Reading the interface of a relaxase minibinder

Target, a bacterial relaxase or one domain of it: MARGNKFNKTVRKRRIYNYHEIHLENGKRLDSYDHPIAKEIISRKATDLDMIDEKTYRAYLKEMNQKYSAGTKIHSNRYPELNGKLLERKLILEIPAINKNITDIERYKQIAKEYEVELRFMEE

Starting binder, 63 residues: QVSYEEAKAAFIRFAEAKDYDALRRFLAENLQDNPYLRKRFLKYADEYSEEQARREAASGASQ

A model of the two together, with the target as the first chain:
């Protein structure tokens, strides 16, 4: 199983978010959504930040804004209560917890903030 | 022990009643088998209670 698919499966099995694999009207799929107690739009990447260059990292963050910005309409047969509603509110890039330990992690957090994305560290 | 949806329903009920002490006790007792979810919901209980306290302080400061 590819690392990204395994990471998604692991997090789904923890039952910490109520919505997973959300289809959007723009044809994209969101990894997780936690609503309404939290209002969290969660894109998950099984990446090691110290193994990619800054341009690649910024491309991930830009892509998140293109695909999953607040206000994007949900199109979900699986979750009828969400269908037709707009995504809200905070964009979160969820990455393996090992990334917390890299020397430059505070720089990566600051770059994510430029794109209005919060980093979340999740045990793989 | 409770599911995500049961914990959510309880959270909403306690928050509507403004009984955040009871909410925190419920979460601590009933999510022992899911420490990830327990930690997240306890954090949100704190945030909700702080927001309620700010609203009440602002209301009481007027007049």
């Amino acid at each position: 199983m590819a690392r990204g698919n395994k990471f998604n499966k692991t997090v789904r099995k923890r039952r910490i978010y109520n919505y997973h694999e959300i289809h959007l009207e723009n044809g994209k799929r969101l990894d997780s959504y936690d609503h309404p107690i939290a209002k969290e739009i969660i894109s998950r990447k099984a990446t090691d930040l110290d193994m990619i260059d800054e341009k690649t990292y910024r491309a991930y963050l830009k892509e998140m804004n293109q695909k999953y910005s607040a206000g994007t309409k949900i199109h979900s047969n699986r979750y009828p209560e969400l269908n037709g509603k707009l995504l809200e509110r905070k964009l979160i890039l969820e990455i393996p917890a090992i990334n917390k330990n890299i020397t430059d992690i505070e720089r990566y957090k600051q770059i994510a903030k430029e794109y209005e994305v919060e980093l979340r560290f999740m045990e793989e | 022990q409770v599911s995500y949806e049961e914990a959510k329903a309880a959270f909403i009920r306690f928050a509507e009643a403004k009984d955040y002490d009871a909410l925190r006790r419920f979460l601590a007792e009933n999510l022992q088998d899911n420490p990830y979810l327990r930690k997240r919901f306890l954090k949100y209980a704190d945030e909700y209670s702080e927001e309620q306290a700010r609203r009440e302080a602002a209301s009481g400061a007027s007049q």

The site is mostly loop, with target Ile16 and Ile37 offering hydrophobic surface. Nearby target strands carry the acidic Asp34 and Glu40, along with Arg120 and Met122, while target Arg14 lies in a helix. The binder meets this surface with helix 1 (Tyr4, Lys8, Phe11), a loop (Asn34) and helix 3 (Tyr36, Leu37, Arg40, Phe41, Tyr44, Tyr48).

All structures and binding outcomes here are computational estimates, and none has been measured. Each candidate is built from the current lead, initially the starting binder, and compared with it. Residues belong to the binder unless marked as the target's.

1. Problem: What follows from Y4L, Y36E and Y44W? Solution: Predicted binding is greatly reduced, and the lead stays. In the lead, Tyr4 rests on target Ile16, Tyr17 and Asn18 and hydrogen-bonds to target Asp34, which leucine cannot do. Glutamate puts a charge where Tyr36 touches target Ile16 and Met122, and tryptophan enlarges position 44. No reliable complex emerges, so blame cannot be divided.

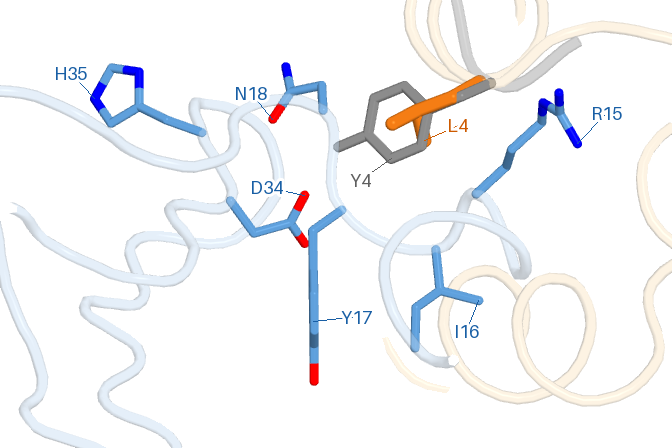
Y4L near target Ile16, Tyr17 and Asp34, with the old side chain gray, the new one orange and target residues blue. Throughout, dashed lines are the polar contacts of just the one model drawn; the text follows the consensus of the predictions, so the two can differ.

2. Problem: How do F11I, F41L and Y44L fare? Solution: The candidate scores far below the lead and has no dependable placement. All three original rings pack against target Ile37, and Tyr44 also hydrogen-bonds to target Glu40. Smaller aliphatic side chains keep the hydrophobic character but may enclose the isoleucine less well.

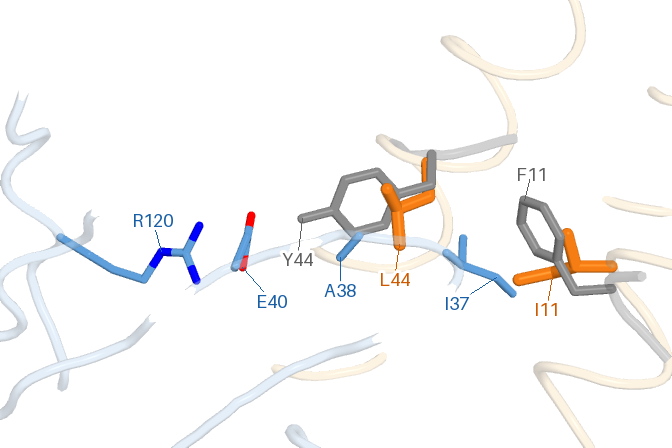
Y44L and F11I near target Ile37, Ala38 and Glu40.

3. Problem: What happens with K8M, L37F and R40D? Solution: This is a much poorer predicted binder, with an uncertain pose. Lys8 and Leu37 originally touch target Ile37 and Ile16, respectively. Arg40 forms salt bridges with target Asp34 and Glu40, so aspartate would face two like charges, a plausible cause among the three replacements.

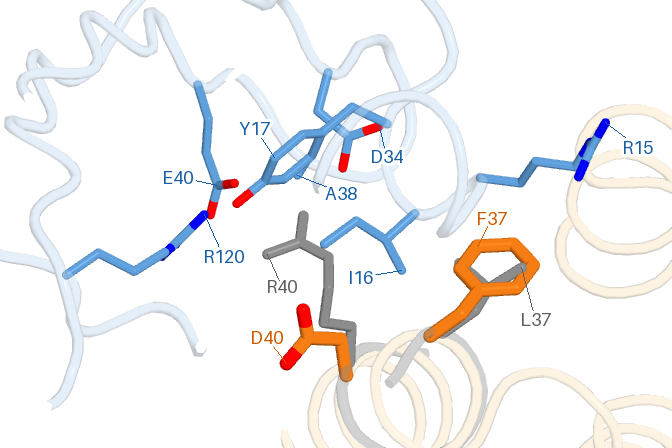
R40D and L37F near target Ile16, Asp34 and Glu40.

4. Problem: What do L37E and Y44V do? Solution: They underperform badly in silico, leaving the binder's position unresolved. Glutamate brings charge to Leu37's hydrophobic contact with target Ile16. Valine is probably too short to cover target Ile37 and Ala38 as Tyr44 does.

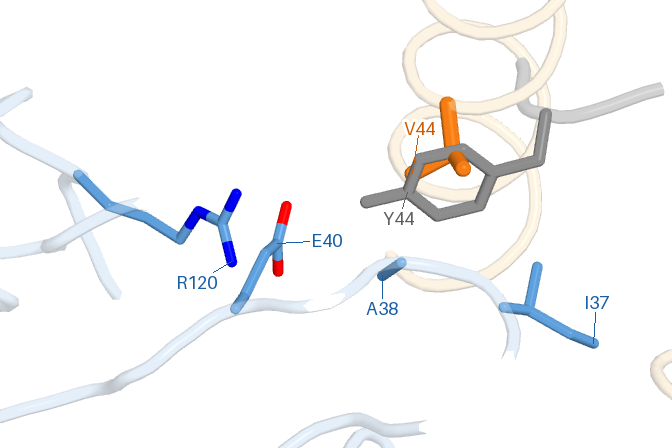
Y44V near target Ile37, Ala38 and Glu40.

5. Problem: How does the pair Y4V and R40H compare? Solution: Predicted binding falls sharply, and no convincing pose is found. Valine lacks Tyr4's ring and hydroxyl, while histidine is shorter than arginine and mostly neutral. Both links to target Asp34 are probably lost together.

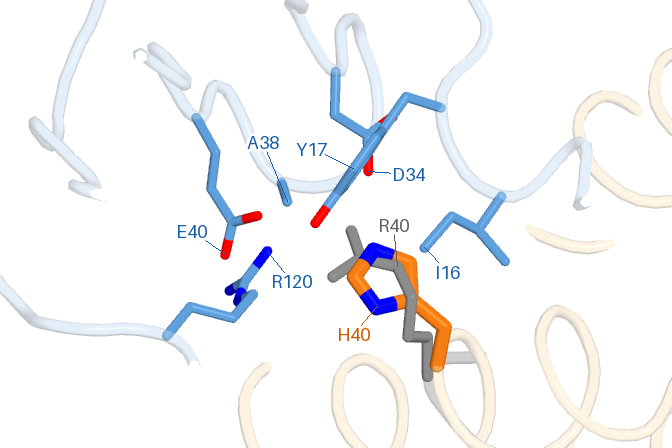
R40H near target Tyr17, Asp34 and Glu40.

6. Problem: What is the effect of N34W, R40Y and Y48M? Solution: The candidate ranks far below the lead, with no trustworthy complex. Asn34 hydrogen-bonds to the backbone of target Arg14 and Arg15, and Tyr48 to that of target Ile37. Tryptophan and methionine are unlikely to reproduce these bonds, and tyrosine at 40 cannot form salt bridges.

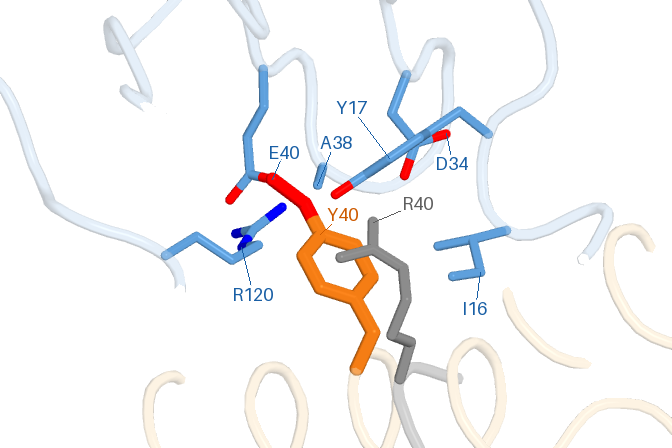
R40Y near target Tyr17, Asp34 and Glu40.

7. Problem: What about Y4L, Y36F and Y44W? Solution: Predicted binding is greatly reduced and the pose is unreliable. Phenylalanine preserves the ring that meets target Arg14, Ile16 and Met122, yet the result echoes candidate 1. Suspicion falls on the shared Y4L and Y44W, without separating them.

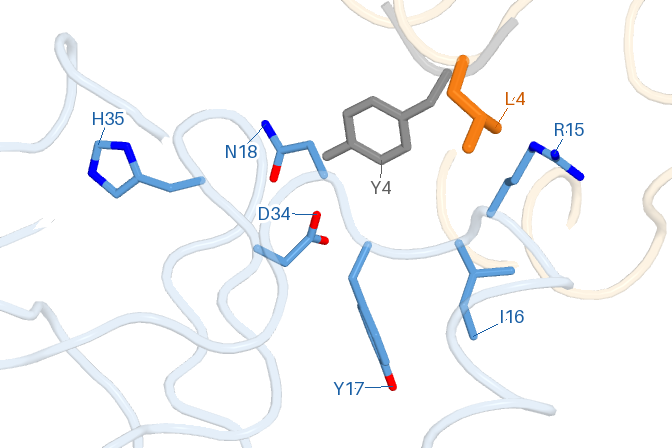
Y4L near target Ile16, Asn18 and Asp34.

8. Problem: Where do Y4N, F11G and Y44I leave the design? Solution: It is a far poorer predicted binder and cannot be placed with confidence. Asparagine is polar but lacks Tyr4's reach. Glycine removes Phe11's packing on target Ile37 and may loosen helix 1, while isoleucine takes another ring from that patch.

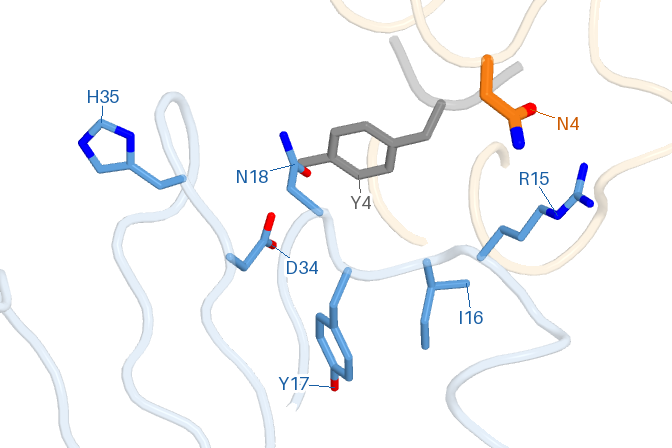
Y4N near target Tyr17, Asn18 and Asp34.

9. Problem: What comes of Y36R, Y44H and Y48H? Solution: Predicted binding is improved, and all three carry forward into the new lead. Arg36 gives up tyrosine's packing on target Ile16 and Met122 but gains a salt bridge with target Glu123, while still touching the like-charged target Arg14. His44 keeps the packing on target Ile37 and Ala38 without the hydrogen bond to target Glu40. His48 both packs on target Ile37 and bonds to its backbone. Compact rings appear sufficient here, though no single replacement can claim the gain.

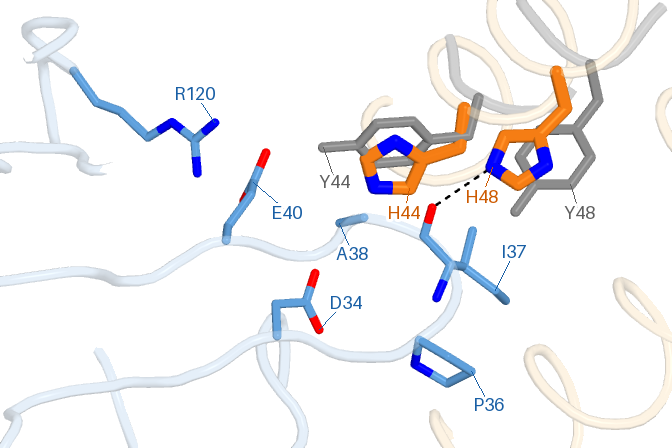
Y44H and Y48H near target Ile37, Ala38 and Glu40.

10. Problem: How do E5K, F11I and R36H perform? Solution: They score far below the current lead, without a credible pose. In that lead, Glu5 of helix 1 hydrogen-bonds to target Asn18, and lysine reverses its charge. Histidine probably forfeits the salt bridge to target Glu123, and isoleucine removes Phe11's ring from target Ile37.

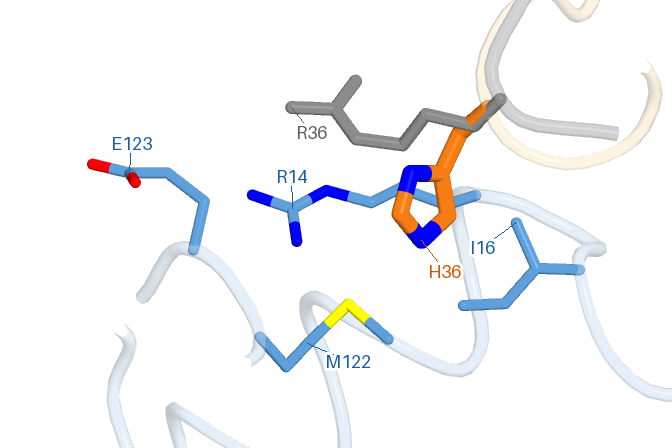
R36H near target Arg14, Met122 and Glu123.

11. Problem: What results from R40L and H44M? Solution: The candidate underperforms heavily in silico, and its placement is uncertain. Leucine can supply neither Arg40's salt bridges nor its hydrogen bond to the backbone of target Ile16. Methionine puts a flexible chain in place of the ring against target Ile37 and Ala38.

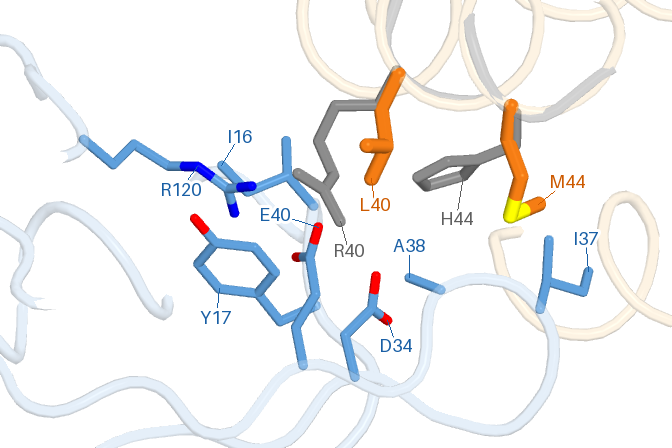
R40L and H44M near target Asp34, Ile37 and Glu40.

12. Problem: What changes with Y4S and K8T? Solution: Predicted binding drops steeply, with no reliable arrangement. In the current lead, Tyr4 hydrogen-bonds to target Asn18 and Asp34, and Lys8 lies against target Pro36 and Ile37. Both replacements are short, so helix 1 probably loses its reach, even though serine retains a hydroxyl.

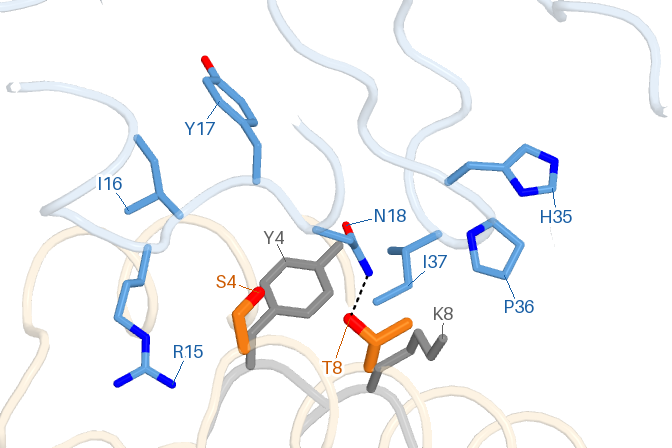
Y4S and K8T near target Asn18, Pro36 and Ile37.

13. Problem: How does R36M with R40Q turn out? Solution: It is a much poorer predicted binder, with no dependable complex. Methionine gives up the salt bridge to target Glu123. Glutamine can donate hydrogen bonds but offers no positive charge to target Asp34 and Glu40. Either loss could matter.

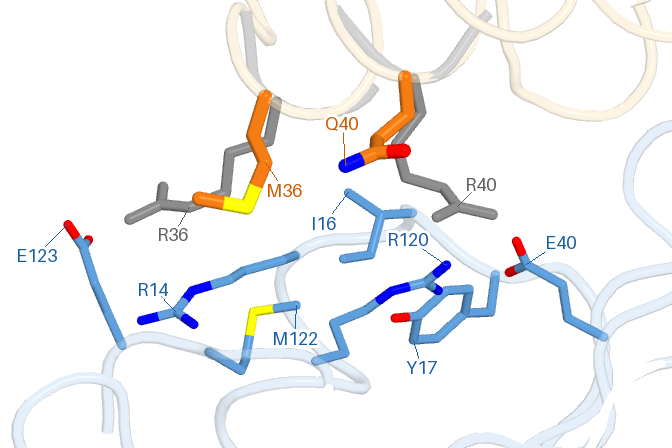
R40Q and R36M near target Arg14, Glu40 and Glu123.

14. Problem: What do K8M, R40Y and H48L yield? Solution: The candidate scores far below the current lead and lacks a convincing pose. Methionine might mimic Lys8's packing, but leucine loses His48's ring and its bond to the backbone of target Ile37. As in candidate 6, tyrosine leaves the target's acidic pair without Arg40's charge.

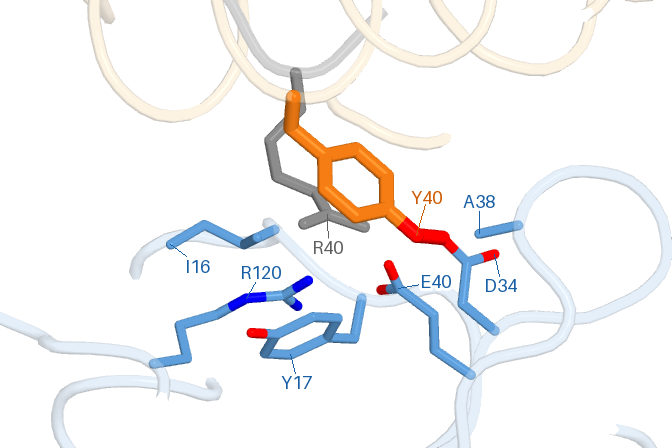
R40Y near target Asp34, Glu40 and Arg120.

15. Problem: What is the outcome of Y4F, I12E and H44W? Solution: Predicted binding is greatly reduced, and the pose is unresolved. Phenylalanine keeps Tyr4's ring but lacks its hydrogen-bonding hydroxyl, and tryptophan may crowd target Ile37 and Ala38. Ile12, in helix 1, has no consistent target contact, so the contacts cannot explain any effect of glutamate there.

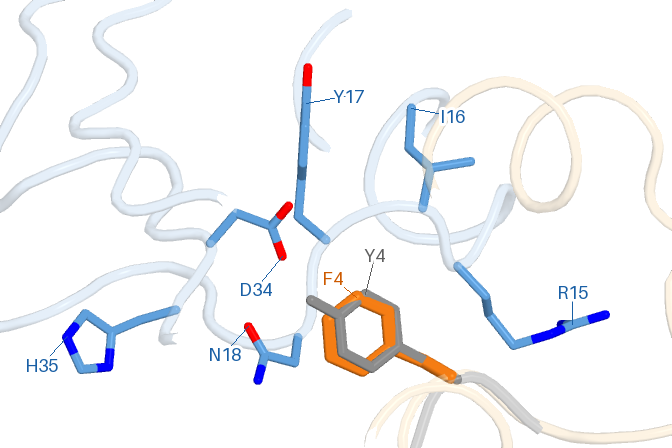
Y4F near target Tyr17, Asn18 and Asp34.

16. Problem: How do R36M and H48F compare? Solution: The candidate outperforms the current lead in silico, and both replacements carry forward. Met36 trades the salt bridge for packing on target Ile16 and Met122, and touches target Arg14 without charge repulsion. Phe48 packs on target Ile37 but makes no backbone bond. The hydrogen bonds from Glu5 to target Asn18 and from Arg40 to the backbone of target Ile16 also disappear. Better hydrophobic packing may outweigh these losses, though credit remains shared. Since R36M is tolerated here, R40Q becomes the likelier culprit in candidate 13.

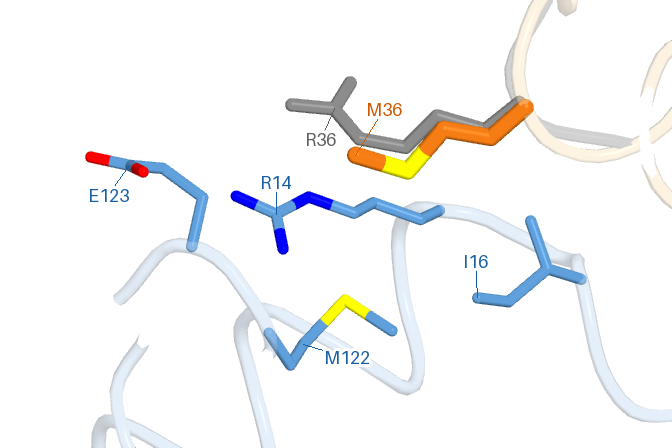
R36M near target Arg14, Ile16 and Met122.

17. Problem: What follows from E5Y, F11L and R40L? Solution: The candidate underperforms by a wide margin in silico, with no trustworthy pose, so the lead stays. Glu5 now only grazes target Asn18, making its replacement hard to interpret. The leucines remove Phe11's ring from target Ile37 and Arg40's charge from target Asp34 and Glu40, both plausible costs.

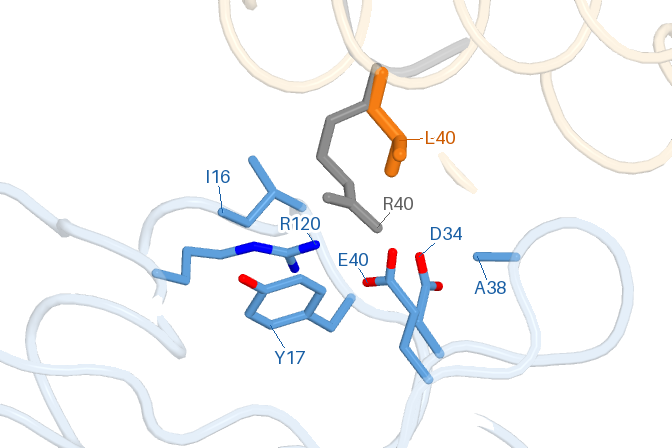
R40L near target Tyr17, Asp34 and Glu40.

Candidate 16 is the best design overall. It differs from the start by Y36M, Y44H and Y48F, is a far better predicted binder, and has a confidently modelled interface.

Final binder: QVSYEEAKAAFIRFAEAKDYDALRRFLAENLQDNPMLRKRFLKHADEFSEEQARREAASGASQ

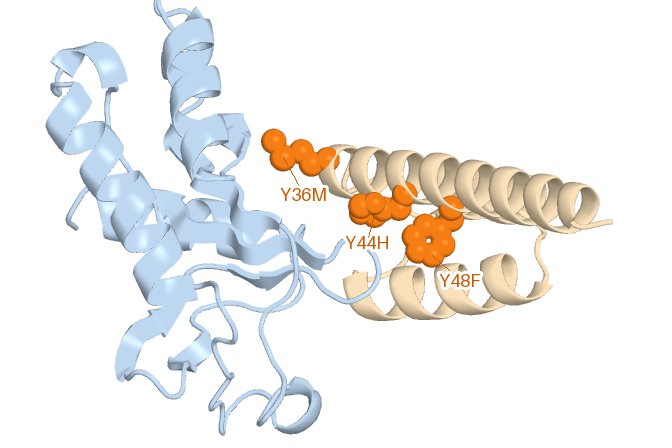
The whole final complex, with the target pale blue, the binder pale orange and side chains that differ from the start as orange spheres.

The predictions favor a binder that covers two hydrophobic patches and satisfies the acids between them. Around target Ile37, they favor rings at 11, 41, 44 and 48, supported by the long side chain of Lys8. Histidine suits 44 and phenylalanine suits 48, so the original tyrosine hydrogen bonds there appear dispensable. Around target Ile16, they favor Leu37 and methionine at 36, although tyrosine and arginine are also accommodated at 36. Asn34 supplies a hydrogen bond to the target backbone.

For the acids, the predictions favor Arg40, which pairs with target Asp34 and Glu40 despite the nearby target Arg120, and Tyr4, which combines packing with a hydrogen bond to target Asp34. They argue against removing the positive charge at 40, replacing Tyr4, shrinking Phe11, or putting tryptophan or an aliphatic side chain at 44. Every candidate combines replacements, so these preferences are inferred from recurring patterns, with less evidence for Asn34, Leu37 and Phe41.